The target is MO25-like protein At5g47540 from Pentapetalae, possibly a single domain of it: MLLDRSNSAVMTRYVSSRDNLMILMNLLRESSKSIQIEAFHVFKLFAANQHKPLDIVSILVANRSKLLRLFADFKLDKEDEQFEADKAQVVREIATLEPKEGP

The starting binder is a nanobody, numbered sequentially along its chain: QVQLVESGGGLVQPGGSLRLSCAASGFLSSALQSSWVRQAPGEGFEWVSSILRSGFTYDGDSAKGRFTTSRDDAKNTLYLQMSNLQPEDTGVYYCATITRRSGRGLRFSWGQGTQVTVSS

All structures and binding outcomes here are computed, not measured.

Round 1 combines Q33A, F56M and Y58L, and this binder is predicted to hold the target far more loosely than the reference, for now the starting design. Gln33 in CDR1 hydrogen-bonds to target Tyr14. In CDR2, Phe56 rests against target Leu27 and Ile35, while Tyr58 lies on Ile23 and hydrogen-bonds to Asn26. The replacements can make neither hydrogen bond and remove two rings, a plausible cause, though the variant cannot be placed reliably.

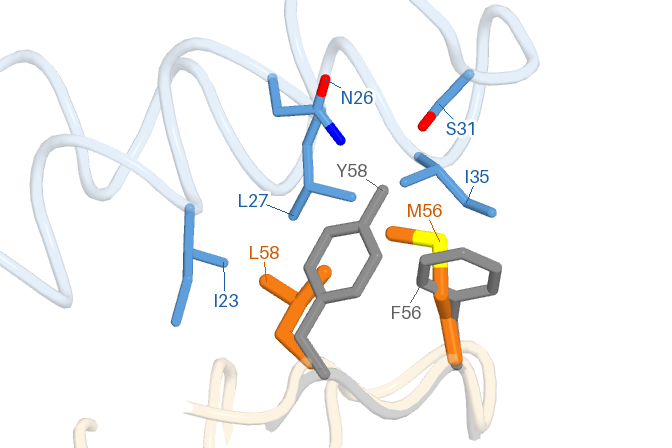
Y58L and F56M overlaid on the reference pose near target Ile23, Asn26, Leu27 and Ile35, with old side chains gray, new ones orange and target residues blue. Dashes in these pictures mark polar contacts in a single prediction; the text goes by what most predictions agree on, which may be fewer bonds.

Under R53Q and S54R, the edits of round 2, predicted binding is worse. These shift a positive charge one place along CDR2. Arg53 forms a salt bridge with target Glu38, whereas Ser54 only grazes Ile35 and Glu38. The new pose is uncertain, but an arginine next door may be unable to replace that bridge.

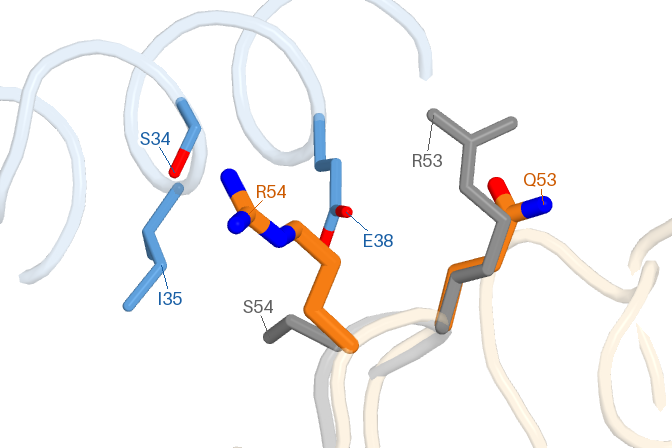
R53Q and S54R overlaid on the reference pose near target Ser34, Ile35 and Glu38.

With R53D, Y58M and S109W in round 3, the complex is likely far looser, and no dependable structure emerges. Aspartate would face target Glu38 with a like charge, and methionine lacks the ring and hydroxyl of Tyr58. Ser109 in CDR3 has no consistent contact to lose, so its part is unclear.

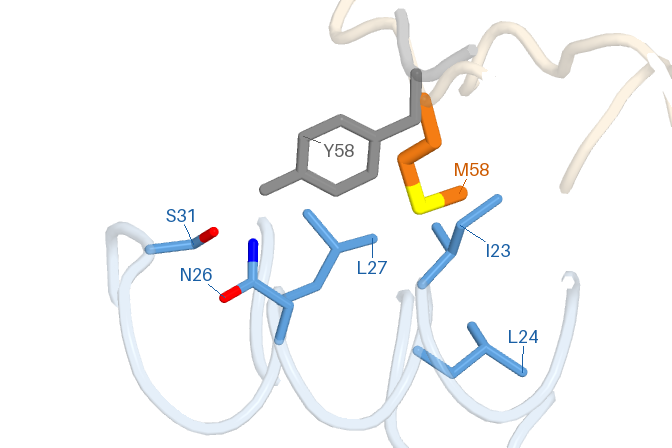
Y58M overlaid on the reference pose near target Ile23, Asn26 and Leu27.

Round 4 brings I98F, R104E and S109P, all in CDR3, and computed affinity declines. In the reference, Ile98 leans on target Tyr14 and Arg104 on Gln82. Added bulk, a reversed charge or proline's backbone constraint could each be responsible, and the unresolved pose does not distinguish them.

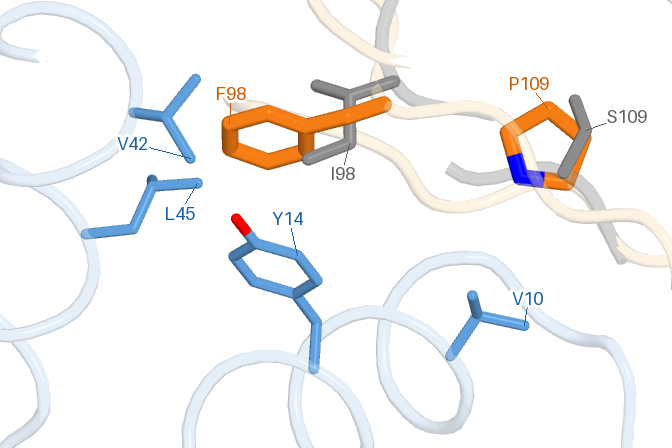
I98F and S109P overlaid on the reference pose near target Val10, Tyr14, Val42 and Leu45.

For R53K and R100F in round 5, predicted binding improves greatly. Lys53 keeps the salt bridge to target Glu38 and also lies against Ile35. In CDR3, Arg100 only brushed target His41, whereas Phe100 meets both His41 and Glu38, suggesting that this patch suits a flat ring. Binder Leu32, Gln33 and Tyr58 gain contacts with target Leu27, Ile23 and Asp19, respectively. Binder Asp61 no longer sits near the like charge of Asp19, and Arg104 leaves Gln82. Neither edit can be credited alone, and both enter the new reference.

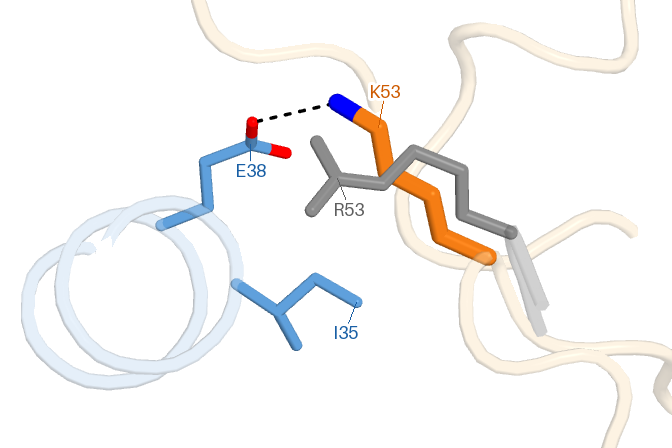
R53K beside target Ile35 and Glu38, with the previous binder overlaid on the new pose.

Round 6 introduces Q33I and F108T, and the binder is expected to attach much more loosely. Gln33 hydrogen-bonds to target Tyr14 and Asn20 and touches Ile23; isoleucine retains only a nonpolar contact with Tyr14. Phe108 in CDR3 spans target Asn7, Val10, Met11, Tyr14 and Leu45, while the smaller threonine reaches just Asn7 and Val10. The pose shifts, returning binder Asp61 to the vicinity of Asp19. New hydrogen bonds, including those from Thr108 to Asn7, apparently do not compensate.

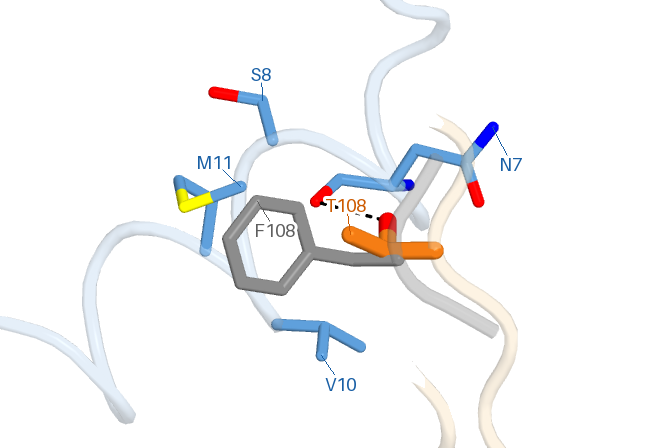
F108T near target Asn7, Val10 and Met11, with the previous binder overlaid on the new pose.

Under L52V, Y58H and F100W in round 7, modelled binding is better. Val52 in CDR2 keeps target Leu27 but gives up Ile23. His58 preserves tyrosine's contacts with target Asp19, Met22 and Ile23 and adds a hydrogen bond to Asp19, while Trp100 offers a broader ring to Glu38 and His41. Binder Ser54 gains a hydrogen bond to target Glu30 and Ile98 reaches Val42, although Phe108 loses its backbone hydrogen bond to Asn7. The added polar pairings may explain the gain, but no edit is isolated. All three are carried into the reference.

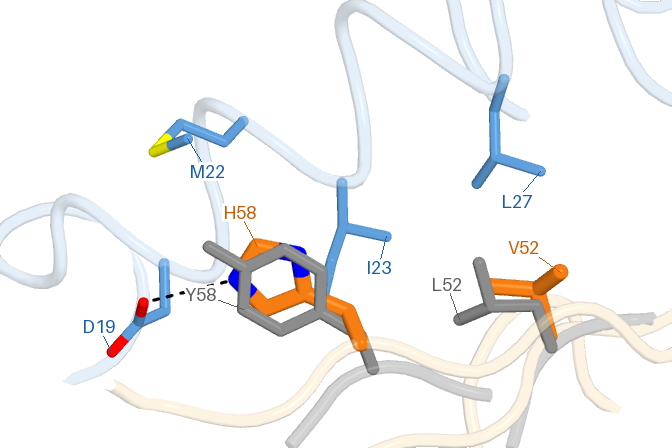
Y58H and L52V beside target Asp19, Met22, Ile23 and Leu27.

The complex bearing Q33E, S50L and F56L in round 8 is likely much looser. Glutamate has glutamine's shape but cannot donate hydrogen bonds, and it would bring a charge close to target Tyr14 and Asn20. Leu50 adds bulk where serine skims target Ile23, and Leu56 removes a ring that now rests on Asn26. These explanations are tentative because the pose is unreliable.

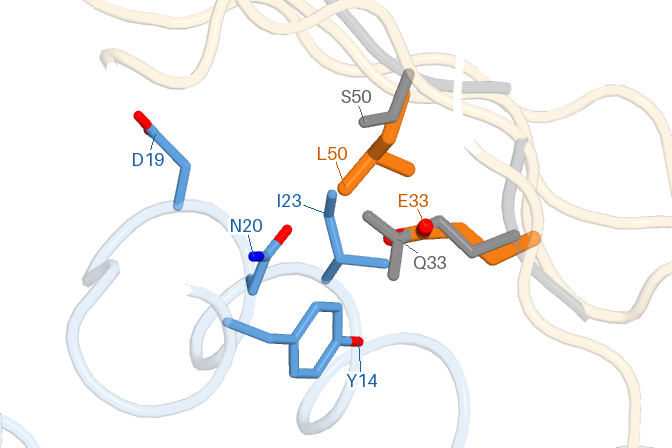
Q33E and S50L overlaid on the reference pose near target Tyr14, Asp19, Asn20 and Ile23.

Round 9 pairs I98E with F108L, and computed affinity falls sharply, leaving the binder's placement in doubt. Ile98 sits against target Tyr14 and Val42, and Phe108 covers Val10, Met11 and Tyr14. Burying a carboxylate on this largely hydrophobic surface is probably costly, and leucine may cover less of it.

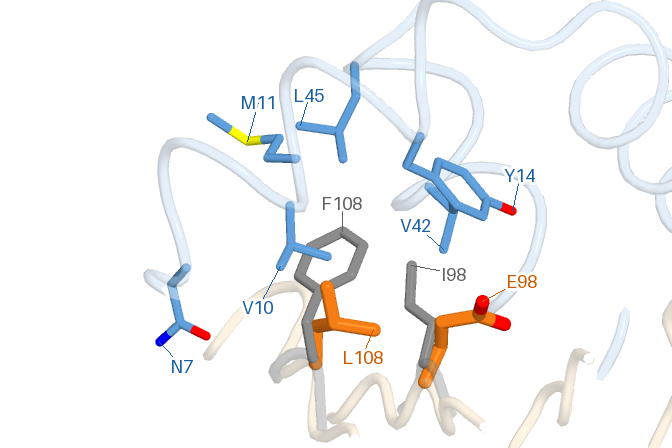
F108L and I98E overlaid on the reference pose near target Val10, Met11, Tyr14 and Val42.

With S50H and I98F in round 10, predicted binding deteriorates. His50 makes fuller contact with target Ile23, and Phe98 keeps Tyr14 and Val42. The losses lie elsewhere: binder His58 gives up its Asp19 hydrogen bond and Met22 contact, framework Trp47 leaves target Arg13, and Asp61 again approaches Asp19. The larger side chains may nudge their neighbors out of position.

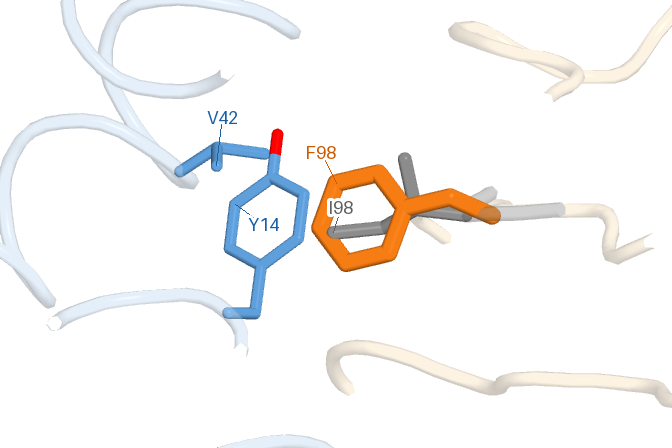
I98F beside target Tyr14 and Val42.

Round 11 makes Q33E, H58Y and W100L, giving a binder predicted to grip far more loosely, with no trustworthy pose. The edits threaten the Gln33 hydrogen bonds to target Tyr14 and Asn20, the His58 bond to Asp19, and the ring contact with Glu38 and His41. Tyr58 served in earlier references, so the other two edits are the likelier causes.

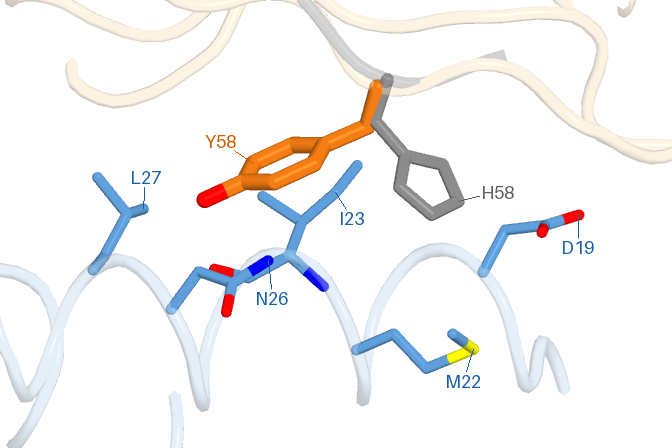
H58Y overlaid on the reference pose near target Asp19, Met22 and Ile23.

Under F56L and L106K in round 12, expected binding is worse. Leu56 makes no lasting contact where phenylalanine met target Asn26. In CDR3, Leu106 touches target Val42 and Leu45, but lysine keeps only Leu45, perhaps because its charged tip prefers water. Binder Ser54 also loses its hydrogen bond to Glu30, and His58 its contact with Met22.

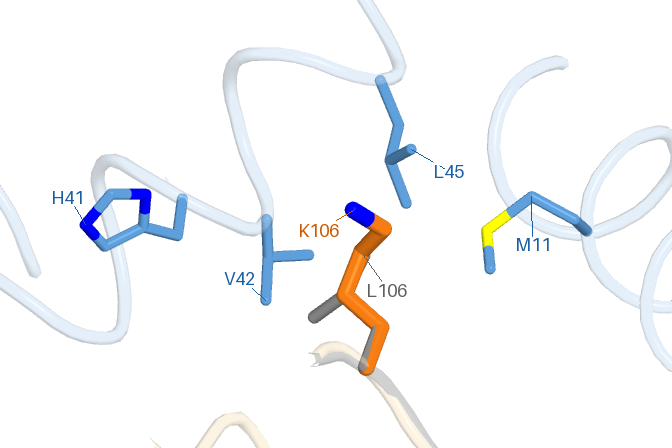
L106K near target Met11, His41, Val42 and Leu45.

The complex with L32I, V52T and F108M in round 13 is likely about as tight as the reference, which is retained. Ile32 in CDR1 keeps target Leu27 and Glu38 and trades Ala39 and Val42 for Ile35. Thr52, shaped like valine, still touches Leu27, and Met108 holds Met11 and Tyr14 but not Val10. Binder Trp100 gains target Ile37 while Lys53 loses Ile35. These conservative replacements seem tolerated, although gains and losses could be cancelling.

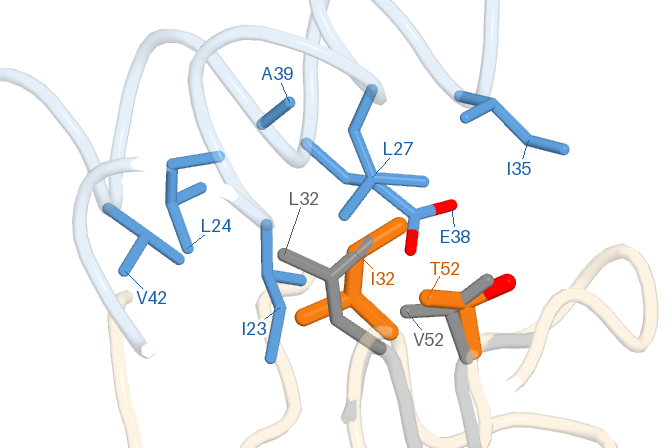
L32I and V52T near target Leu27, Ile35, Glu38, Ala39 and Val42.

Round 14 applies L32E, F56Y and F108Y, and affinity drops steeply in silico. Leu32 nestles among target Leu27, Glu38, Ala39 and Val42, so glutamate would meet both nonpolar groups and a like charge. The tyrosines add hydroxyls to the rings that face target Asn26 and the patch around Met11. Without a credible pose, their share is unknown.

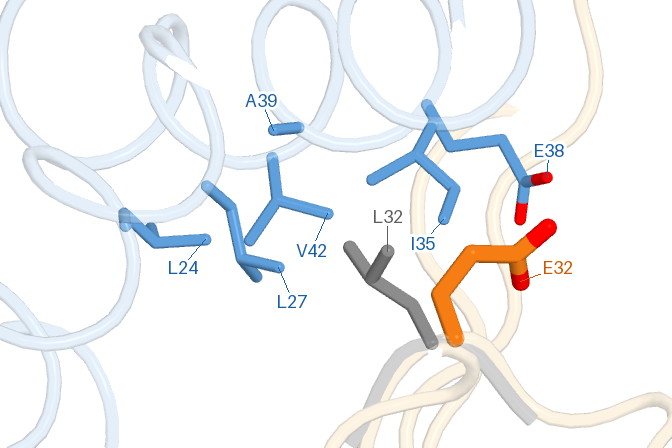
L32E overlaid on the reference pose near target Leu27, Glu38, Ala39 and Val42.

For L32F, S54A and F108P in round 15, predicted binding deteriorates severely, and the model settles on no clear arrangement. Phenylalanine may overfill the space between target Leu27 and Val42. Alanine cannot make the Ser54 hydrogen bond to target Glu30, and proline removes the ring lying over Val10, Met11 and Tyr14 while restricting the backbone.

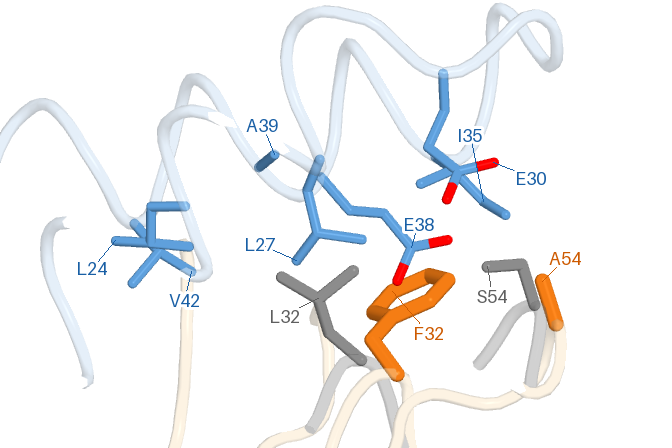
L32F and S54A overlaid on the reference pose near target Leu27, Glu30, Glu38 and Val42.

Round 16 combines W100L and F108R, and this binder is predicted to hold the target far more weakly. Its pose is uncertain, but CDR3 loses two aromatic contacts at once. Leucine offers less surface to target Glu38 and His41, and arginine would put a charge against the nonpolar Val10 and Met11.

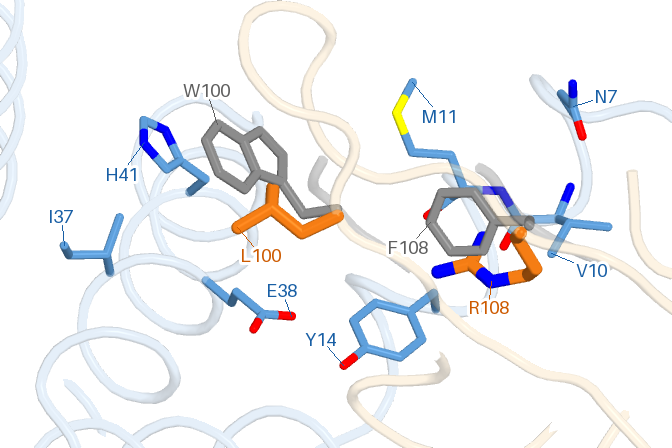
F108R and W100L overlaid on the reference pose near target Val10, Met11, Tyr14, Glu38 and His41.

The best design overall is the round 7 reference, which carries L52V, R53K, Y58H and R100W. It has a confidently modelled interface and is predicted to bind far better than the starting design.

Its sequence is: QVQLVESGGGLVQPGGSLRLSCAASGFLSSALQSSWVRQAPGEGFEWVSSIVKSGFTHDGDSAKGRFTTSRDDAKNTLYLQMSNLQPEDTGVYYCATITWRSGRGLRFSWGQGTQVTVSS

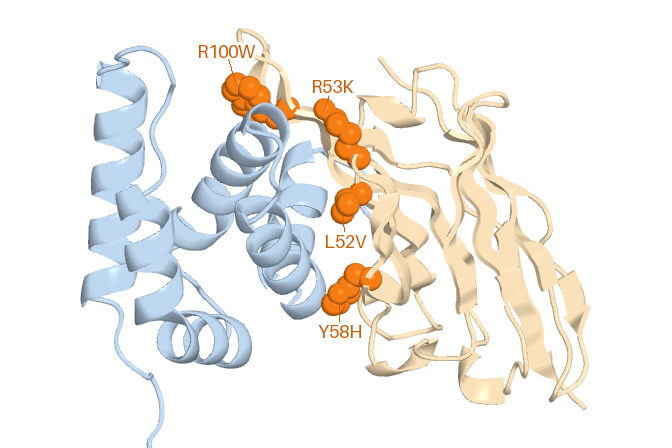
The whole final complex, with the target pale blue, the binder pale orange and side chains that differ from the start as orange spheres.

The predictions favor a binder that covers this target's exposed helical surface with nonpolar side chains and meets its acidic residues with suitable partners. Because edits always came in groups, each preference is an inference. Binder Ile98, Leu106 and Phe108 cover target Val10, Met11, Tyr14, Val42 and Leu45, helped by framework Trp47 on Tyr14 and Trp110 on Val10. Position 108 seems to need a large hydrophobic residue, phenylalanine or possibly methionine. Near target Leu27, leucine or isoleucine suits position 32, and a compact valine or threonine suits position 52. Rings are favored at 56, against target Asn26, and at 100, against Glu38 and His41.

The favored polar partners are Gln33 for target Tyr14 and Asn20, a positive charge at 53 for Glu38, Ser54 for Glu30 and His58 for Asp19. Binder Asp61 seems best placed in its final salt bridge with target Arg18, away from Asp19. The predictions argue against acidic residues at binder positions 32, 33, 53 and 98, positive charges at 106 and 108, extra bulk at 50 and 98, and replacing the rings at 56, 58 or 100 with leucine.